Designing an antibody against a DUF2188 domain

Our starting design is an antibody Fv that sits against a DUF2188 domain-containing protein from Marinicauda pacifica, leaning mainly on its heavy-chain loops. All the structures and outcomes here come from computation, and none has been measured.

The target sequence is: MAQATARFVSPREDGSWDNKAANASRASSVHETQADAVEAAKTTLRNQGGGELSIQASNGQVREKVSVPGKQHARVLNQ

The starting antibody is: VH: QVQLQQWGAGLLKPSETLSLTCGVYGESVKNYYWSWVRQPPGKRLEWIGEILHRRRPDYHPSLKSRVTISLDMSKNQFSLNLTSVTAADTAVYFCARLDQDGDTSGAPWGQGTLVTVSS VL: DIQMTQSPSFVSASVGDRVTITCRASQGIGNNLAWYQQKPGKAPKLVIYAASNLQSGVPSRFSGSGSGTEFTLTISSLQPEDFATYYCQHGSNYASFGQGTKLEIK

Predicted complex (target, then binder):
């Protein structure tokens, strides 16, 4: 079974926030606020079948980890 | 779903400036890296450079002295200027969002513009 | 500067064949490697990202593997629509594309 995708929301020196895959050399997107970066990261993880989001504080330490479920689809209709 | 559409003049004389614009639809330009890539006839894809809002653009070292990439936030567009063109600059030019790290939004590319520099 | 070298430059194959294309980086790039498919007159289309992850909407017969300096793209059972040129690309400080592998029908 493939490992769930991991993403980080990380601060930059200019006060913006990265949405970045765990092993990436550069961000997928950059946002003015942590909240916007978190929403972008959650959207990416939902589309990729879910995964773990690590949210860093302004000092760079991981403050929160969130398990993001994948997109729900036709399963509801089959129940 | 993000879509890119590009435009600009496709026929230039030597020494002129190539100018292309890429419109971004379905997403704001301000949050992502936006790239220009070109492909000379029969040759490999060649990365020209990229821009991220609030950051200095990055350019391929071989083109750095002649290239400018800009964002227009009000129109949600980004652009390419390449000065002092020669026949070696003849290529199909693409705008793109290059995302190798797991973004599933489709890694959109523009339709391409053939730019021919006449002799 | 990281050089990307693809092999082979050309593949002649039949529908149903298994095809493997290799990409070598001059320096270690972890898994920061993408594969693109390009048909004549069209923009490239992402097939594989992060070395081994299948892009949404790409058939499961495509797969990628590798890390560090050596990577492969495999098509398990070639279909008529798979005849195209394939490029690898690393996503370090600036993008760099391999020279391409043209896959032709035999």
């Amino acid at each position: 079974m493939a490992q769930a995708t991991a993403r980080f929301v990380s601060p930059r020196e200019d006060g913006s926030w990265d949405n970045k895959a765990a092993n990436a050399s550069r961000a997928s997107s950059v946002h003015e606020t942590q909240a916007d970066a978190v929403e972008a990261a959650k959207t990416t993880l939902r589309n990729q079948g879910g995964g773990e989001l690590s949210i860093q504080a302004s000092n760079g330490q991981v403050r929160e980890k969130v398990s993001v479920p994948g997109k729900q689809h036709a399963r509801v209709l089959n129940q | 779903q993000v879509q890119l559409q590009q435009w600009g003049a496709g026929l230039l004389k030597p020494s002129e400036t190539l100018s292309l614009t890429c419109g971004v639809y379905g997403e704001s330009v301000k949050n992502y890296y936006w790239s220009w890539v070109r492909q000379p006839p029969g040759k490999r894809l060649e990365w020209i450079g990229e821009i991220l809002h609030r950051r200095r653009p990055d350019y391929h070292p071989s083109l750095k002295s002649r290239v400018t990439i800009s964002l227009d936030m009000s129109k949600n567009q980004f652009s390419l200027n390449l000065t002092s063109v020669t026949a070696a600059d003849t290529a199909v030019y693409f705008c793109a969002r290059l995302d190798q790290d797991g973004d599933t939004s489709g890694a959109p590319w523009g339709q391409g513009t053939l730019v021919t520099v006449s002799s | 500067d990281i050089q990307m070298t693809q092999s082979p430059s050309f593949v002649s194959a039949s529908v149903g064949d298994r095809v493997t294309i290799t990409c070598r980086a001059s320096q270690g790039i972890g898994n920061n490697l993408a594969w693109y498919q390009q048909k004549p007159g069209k923009a490239p289309k992402l097939v594989i990202y992060a070395a081994s992850n299948l892009q949404s909407g790409v058939p499961s017969r495509f797969s990628g593997s590798g890390s560090g300096t050596e990577f492969t793209l495999t098509i398990s059972s070639l279909q008529p629509e798979d005849f195209a040129t394939y490029y690898c690309q690393h996503g370090s400080n600036y993008a760099s594309f391999g020279q391409g592998t043209k896959l032709e029908i035999k």

Numbering runs sequentially along each chain. Heavy Asn31 forms a backbone-to-backbone hydrogen bond with target Val30, on a strand, and rests against target His31. Heavy Tyr32 and Leu52 lie against target Ser29 and Val30. In the neighbouring loop, target Arg26 meets heavy Tyr33 and forms a salt bridge with heavy Glu50. Heavy Asp101, in CDR-H3, pairs with target Arg7 and hydrogen-bonds to target Ser28, while heavy Arg55 sits near a like charge, target Arg12. We compare each mutant with the best design so far, the reference.

We begin with heavy N31F + Y33V + G102K, which is predicted to destabilize the complex severely. The mutant has no reliable pose. It gives up the asparagine on the strand and the ring beside target Arg26, and adds a lysine near target Thr44, but we cannot apportion the damage.

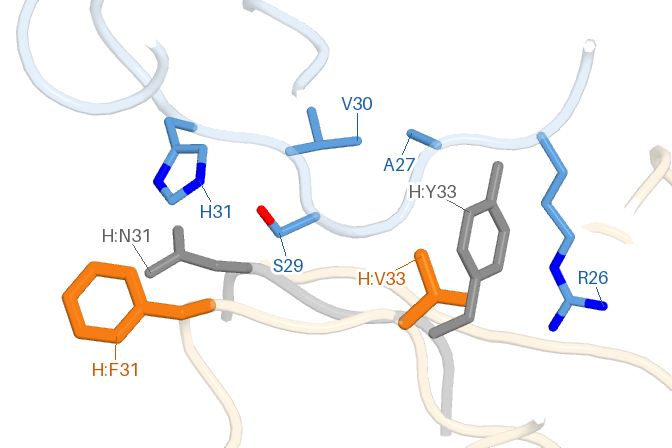
Heavy N31F and Y33V near target Arg26, Val30 and His31, with old side chains in gray, new ones in orange and target residues in blue. Each close-up shows one of several predicted models, with close polar atoms joined by dashes; a bond that most other predictions lack is treated as absent in the text.

Heavy Y33E + R54T with light N32H is expected to hurt badly. One might imagine a glutamate pairing with target Arg26, but the model finds no convincing arrangement. Of the three original residues, only heavy Tyr33 had a substantial contact, making its loss a plausible suspect.

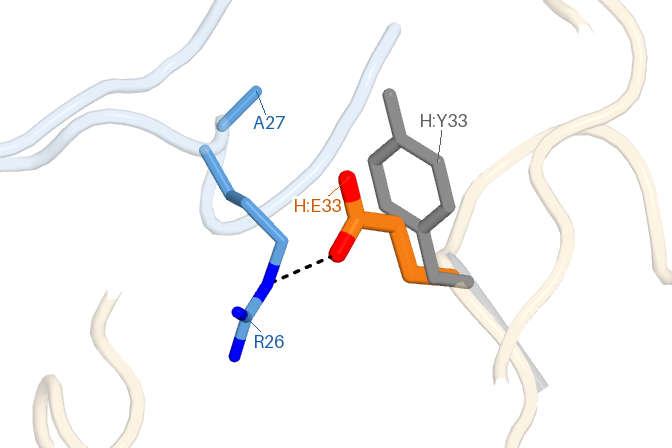
Heavy Y33E beside target Arg26 and Ala27.

With heavy N31F alone, the modelled interaction gets weaker. This single change is enough to leave the pose uncertain. Phenylalanine still has the backbone atoms that bonded to target Val30, so the likely trouble is fitting a bulky ring so close to the strand.

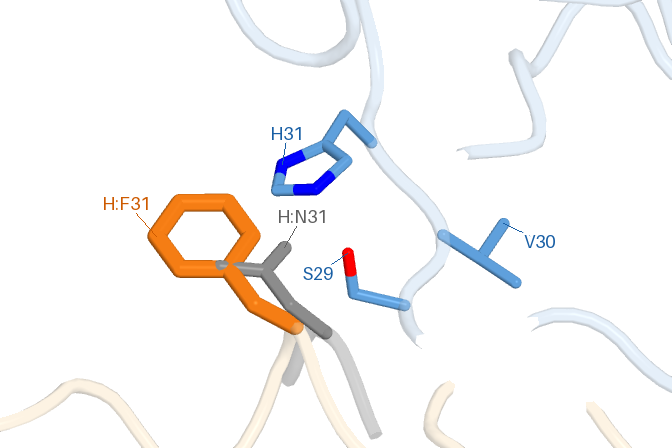
Heavy N31F by target Ser29, Val30 and His31.

Heavy E50W + D101A + D103K is predicted to be strongly destabilizing, and it yields no trustworthy placement. The acids that paired with target Arg26 and Arg7 both disappear, and a third acid becomes a base. That is probably a poor match for a surface presenting arginines.

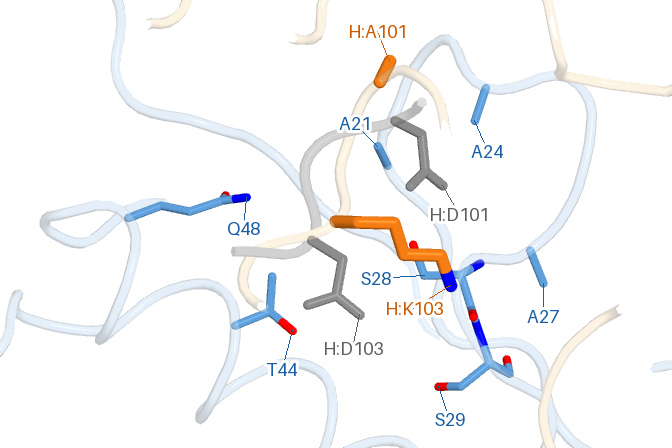
Heavy D101A and D103K, laid onto the earlier design's pose, near target Ser28, Thr44 and Gln48.

Heavy Y32E + D101N with light S92I is expected to hurt. Heavy Asn101 keeps the hydrogen bond to target Ser28 but cannot form the salt bridge to Arg7, and heavy Glu32 loses touch with target Ser29. Light Ile92 only grazes the target. New contacts appear, including backbone hydrogen bonds to target Asn47 and Gln48, but apparently do not compensate.

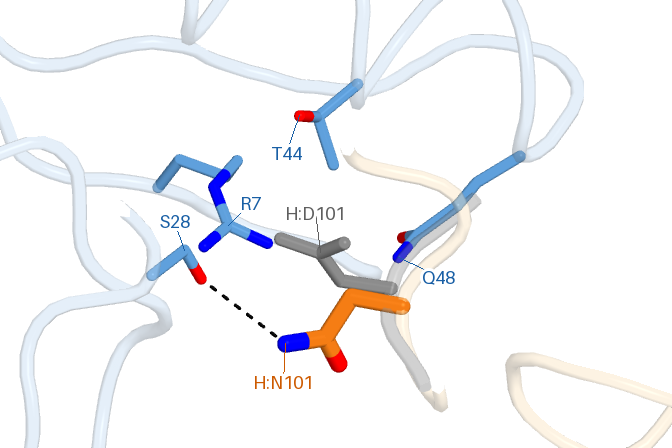
Heavy D101N among target Arg7, Ser28, Thr44 and Gln48, with the old binder laid onto the new pose.

For heavy Y32F + R54S + G102P, the modelled interaction weakens. Heavy Phe32 still lies against target Ser29, and the other two changes remove only glancing contacts with target Asp14 and Thr44. The contacts explain little, though proline could constrain CDR-H3 where glycine lets it bend.

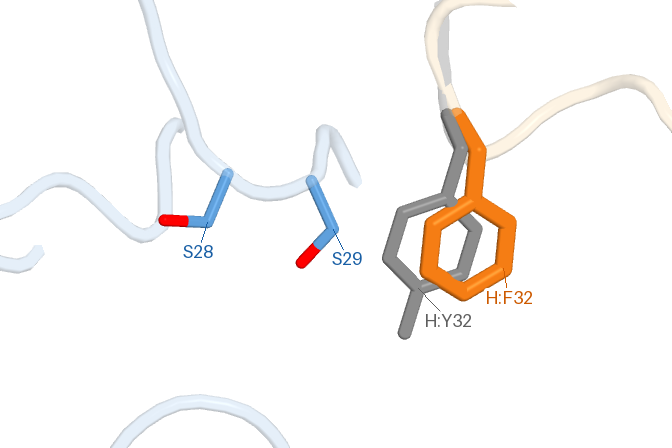
Heavy Y32F next to target Ser28 and Ser29.

Light N93G is predicted to stabilize the complex, and it becomes the reference. Neither residue at this CDR-L3 position steadily touches the target, but light Asn32 now settles against target Ala24. The effect seems indirect, perhaps because glycine lets the light-chain loops adjust.

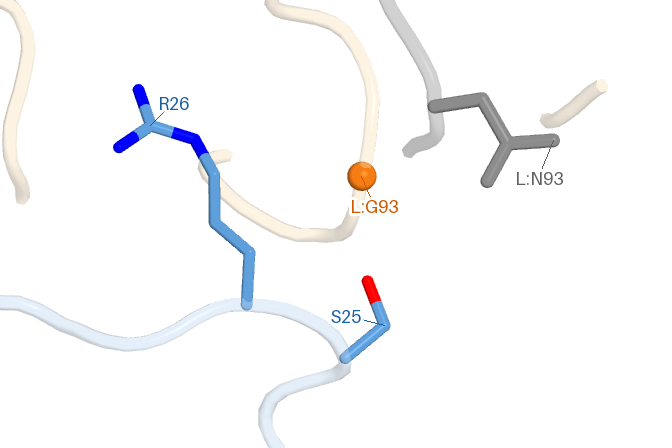
Light N93G with target Ser25 and Arg26.

Light N32F is expected to hurt. The ring extends the contact from target Ala24 to Ala4 and Ala21, which looks like a reasonable hydrophobic match. Elsewhere, though, the reference's salt bridge from heavy Arg55 to target Asp14 is lost, as is the contact of light Tyr49 with target Gln48. Local gains may come at the expense of the overall fit.

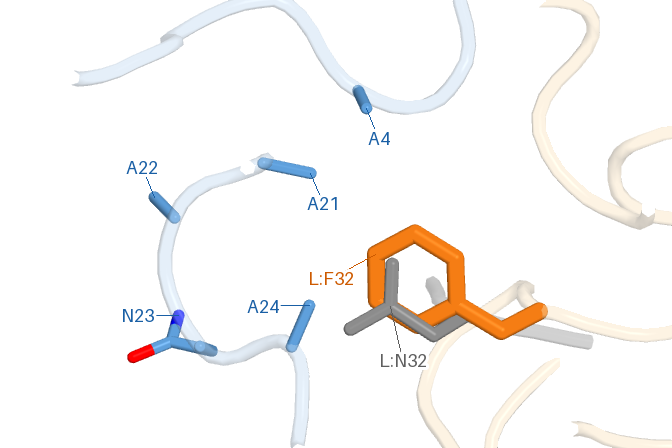
Light N32F near target Ala4, Ala21 and Ala24.

Under heavy Y32R with light Y49N + G93L, the modelled interaction gets much weaker. No dependable pose emerges. Two tyrosines that lay against target Ser29 and Gln48 are gone, along with the new glycine, and any of these losses could matter.

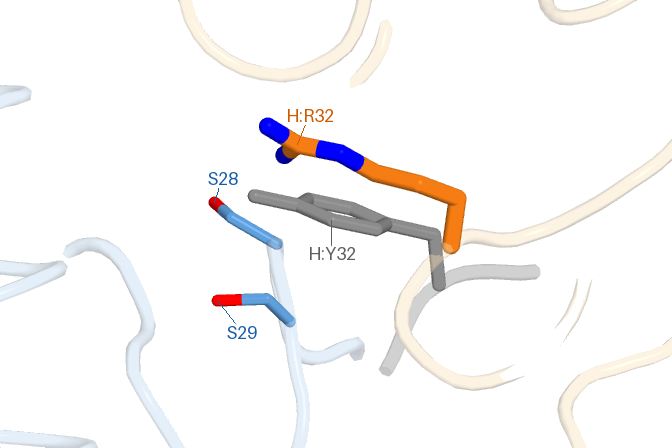
Heavy Y32R beside target Ser28 and Ser29.

Heavy N31R is predicted to destabilize the complex greatly. In the reference, heavy Asn31 also packs against target Val30 and hydrogen-bonds to its backbone through the side chain. Arginine loses both, keeping the backbone pairing and the contact with target His31. Light-chain contacts with target Ala24 and Gln48 vanish too. Taken with the phenylalanine result, this suggests the position needs a compact polar side chain.

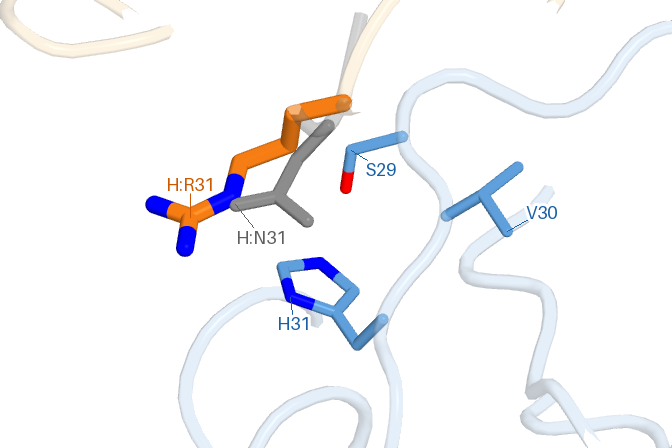
Heavy N31R against target Ser29, Val30 and His31.

Heavy D101E + D103F with light N32R is expected to help, and we carry all three changes forward. Heavy Glu101 retains the salt bridge to target Arg7 and the hydrogen bonds to Ser28 and Gln48. Heavy Phe103 packs against target Ser28 and Thr44, between strand and helix, whereas the aspartate only brushed Asn47. Light Arg32 trades contact with target Ala24 for a hydrogen bond to Asn23.

The pose also shifts. The backbone of heavy Gly102 bonds to target Asn47, light Asn31 bonds to target Gln48, and light Tyr49 moves from Gln48 to Asn47. A fuller hold on the helix may explain the gain, but the credit belongs to the set.

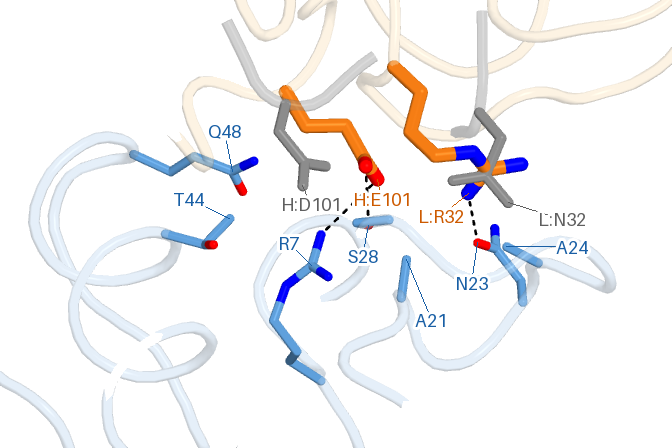
Heavy D101E and light N32R with target Arg7, Asn23, Ala24, Ser28 and Gln48.

With heavy Y32N + G102N + T104H, the modelled interaction weakens sharply. Heavy Asn32 takes over the backbone pairing with target Val30 from heavy Asn31, suggesting that the loop has slipped along the strand. Heavy Phe103 loses target Thr44. Heavy Asn102 adds packing on target Asn47 and heavy His104 grazes Thr43, seemingly too little in return.

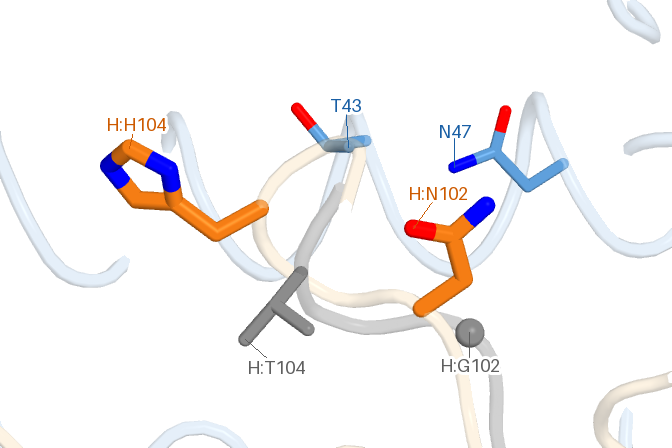
Heavy G102N and T104H near target Thr43 and Asn47.

Heavy R54N + E101G + F103D is expected to hurt considerably. Heavy Gly101 makes no lasting contact, and in a shifted pose heavy Asp103 takes over target Arg7 and Ser28. The salt bridge therefore survives, but the ring's packing and the bonds to target Asn47 and Gln48 go, as do the faint contacts of heavy Arg54. Pairing with Arg7 is apparently not enough by itself.

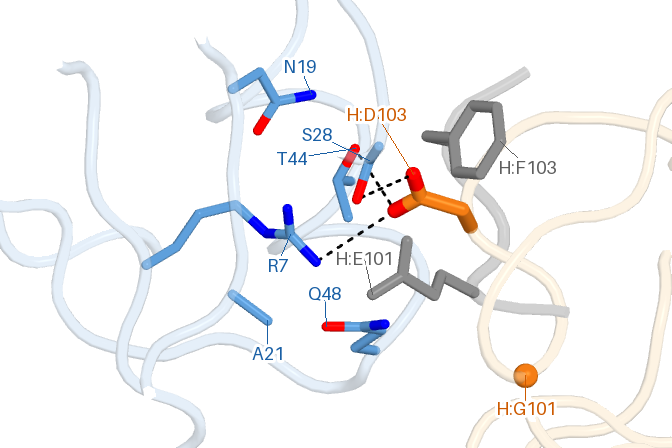
Heavy F103D and E101G around target Arg7, Ser28, Thr44 and Gln48.

Heavy K30N with light N31Y + S92W is predicted to destabilize the complex by a wide margin. Heavy Lys30 had a salt bridge to target Glu32, and light Asn31 a hydrogen bond to target Gln48. Both are lost, while the new aromatic rings merely skim the target, near Ala2 and Ala24. Bulk seems a poor substitute for these polar pairings.

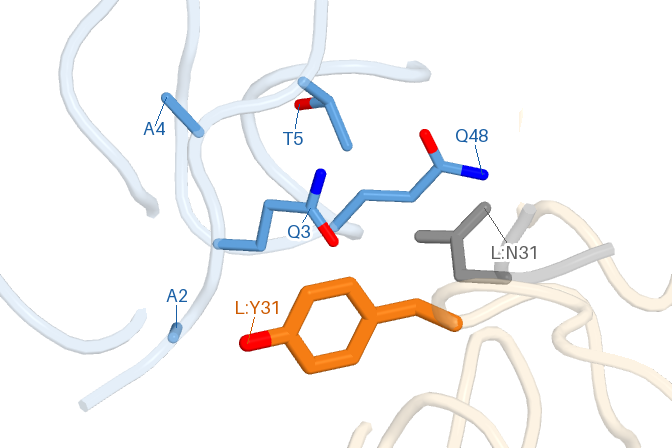
Light N31Y near target Ala2, Gln3 and Gln48.

For heavy E101D with light R32N + G93S, the modelled interaction gets weaker. Heavy Asp101 keeps all of the glutamate's partners, light Asn32 loses the hydrogen bond to target Asn23, and light Ser93 stays clear of the target. Some heavy-chain contacts are even gained, so the explanation is incomplete. Still, heavy Phe103 is present here, so it does not secure the reference's advantage alone.

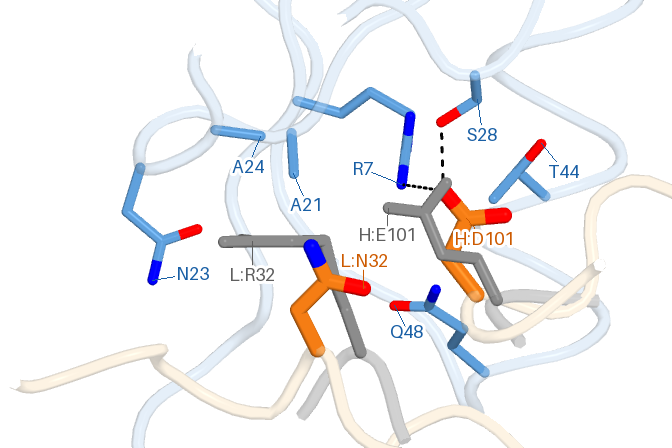
Heavy E101D and light R32N with target Arg7, Asn23, Ala24 and Ser28.

Heavy E50Q + R54I with light A50G is expected to do serious harm, and the model cannot place it with assurance. Glutamine lacks the charge that paired with target Arg26, isoleucine replaces an arginine skirting target Asp14 and Glu32, and glycine removes the methyl group against target Gln48. The lost salt bridge is a likely contributor, though it is not isolated.

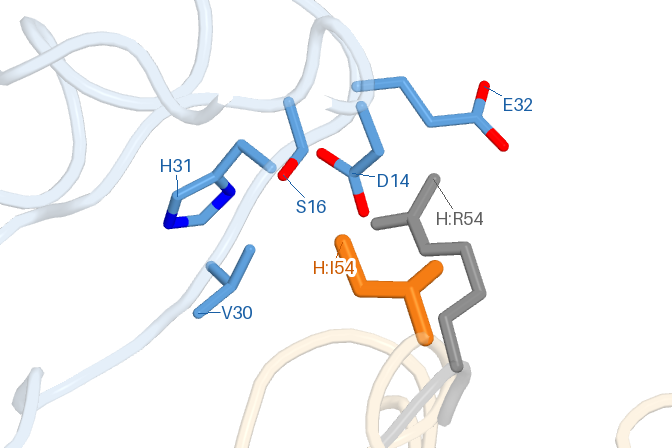
Heavy R54I near target Asp14, Ser16, His31 and Glu32.

Heavy V29L + K30R + T104G is predicted to stabilize the complex, and it becomes the reference. Heavy Arg30 preserves the salt bridge with target Glu32 and also packs against it, as a broad guanidinium group can. Heavy Leu29 has no steady target contact, and heavy Gly104 only brushes target Asn47. Arginine offers the visible gain, but the other two may help by shaping their loops.

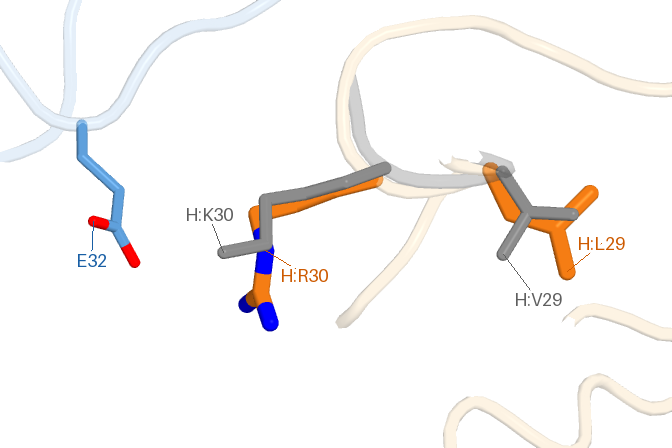
Heavy K30R and V29L with target Glu32.

That mutant is the best design overall, with a confidently modelled interface and a predicted interaction far stronger than at the start. It carries heavy V29L + K30R + D101E + D103F + T104G and light N32R + N93G.

Its sequences are: VH: QVQLQQWGAGLLKPSETLSLTCGVYGESLRNYYWSWVRQPPGKRLEWIGEILHRRRPDYHPSLKSRVTISLDMSKNQFSLNLTSVTAADTAVYFCARLDQEGFGSGAPWGQGTLVTVSS VL: DIQMTQSPSFVSASVGDRVTITCRASQGIGNRLAWYQQKPGKAPKLVIYAASNLQSGVPSRFSGSGSGTEFTLTISSLQPEDFATYYCQHGSGYASFGQGTKLEIK

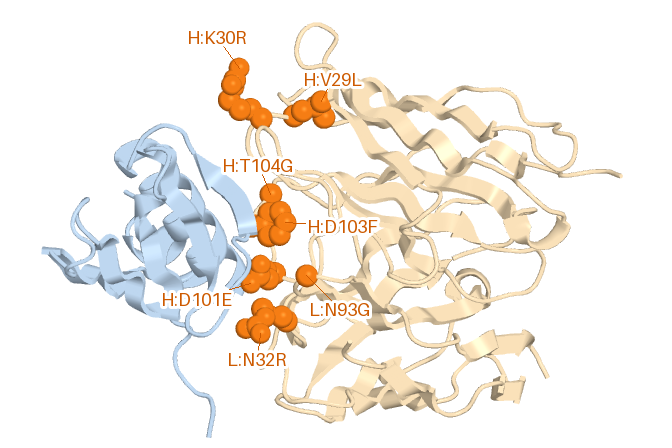
The whole final complex, with the target in pale blue, the binder in pale orange and side chains that differ from the start as orange spheres.

So what does this target want? Along its strand, the predictions favor a compact asparagine at heavy 31, bonded to target Val30, with heavy Tyr32 on Ser29 and heavy Leu52 on Val30. This is the most directly tested preference, since phenylalanine and arginine at heavy 31 each fare worse alone.

They also favor complementary charges: an acid at heavy 101 for target Arg7, glutamate at heavy 50 and tyrosine at heavy 33 for target Arg26, and a base at heavy 30 for target Glu32. At the helix, the favored arrangement has heavy Phe103 against target Thr44, heavy Gly102 and light Tyr49 engaging Asn47, and light Ala50 against Gln48. Glycine at light 93 appears to help indirectly. Light Arg32 belongs to a favorable set, although its bond to target Asn23 is not among the final design's main contacts.

Most of these preferences come from grouped changes and remain inferences. With that caution, the predictions argue against bulk at heavy 31, phenylalanine at light 32, neutralizing the paired charges, and gaining contacts in one spot at the cost of the hold on the strand or the helix.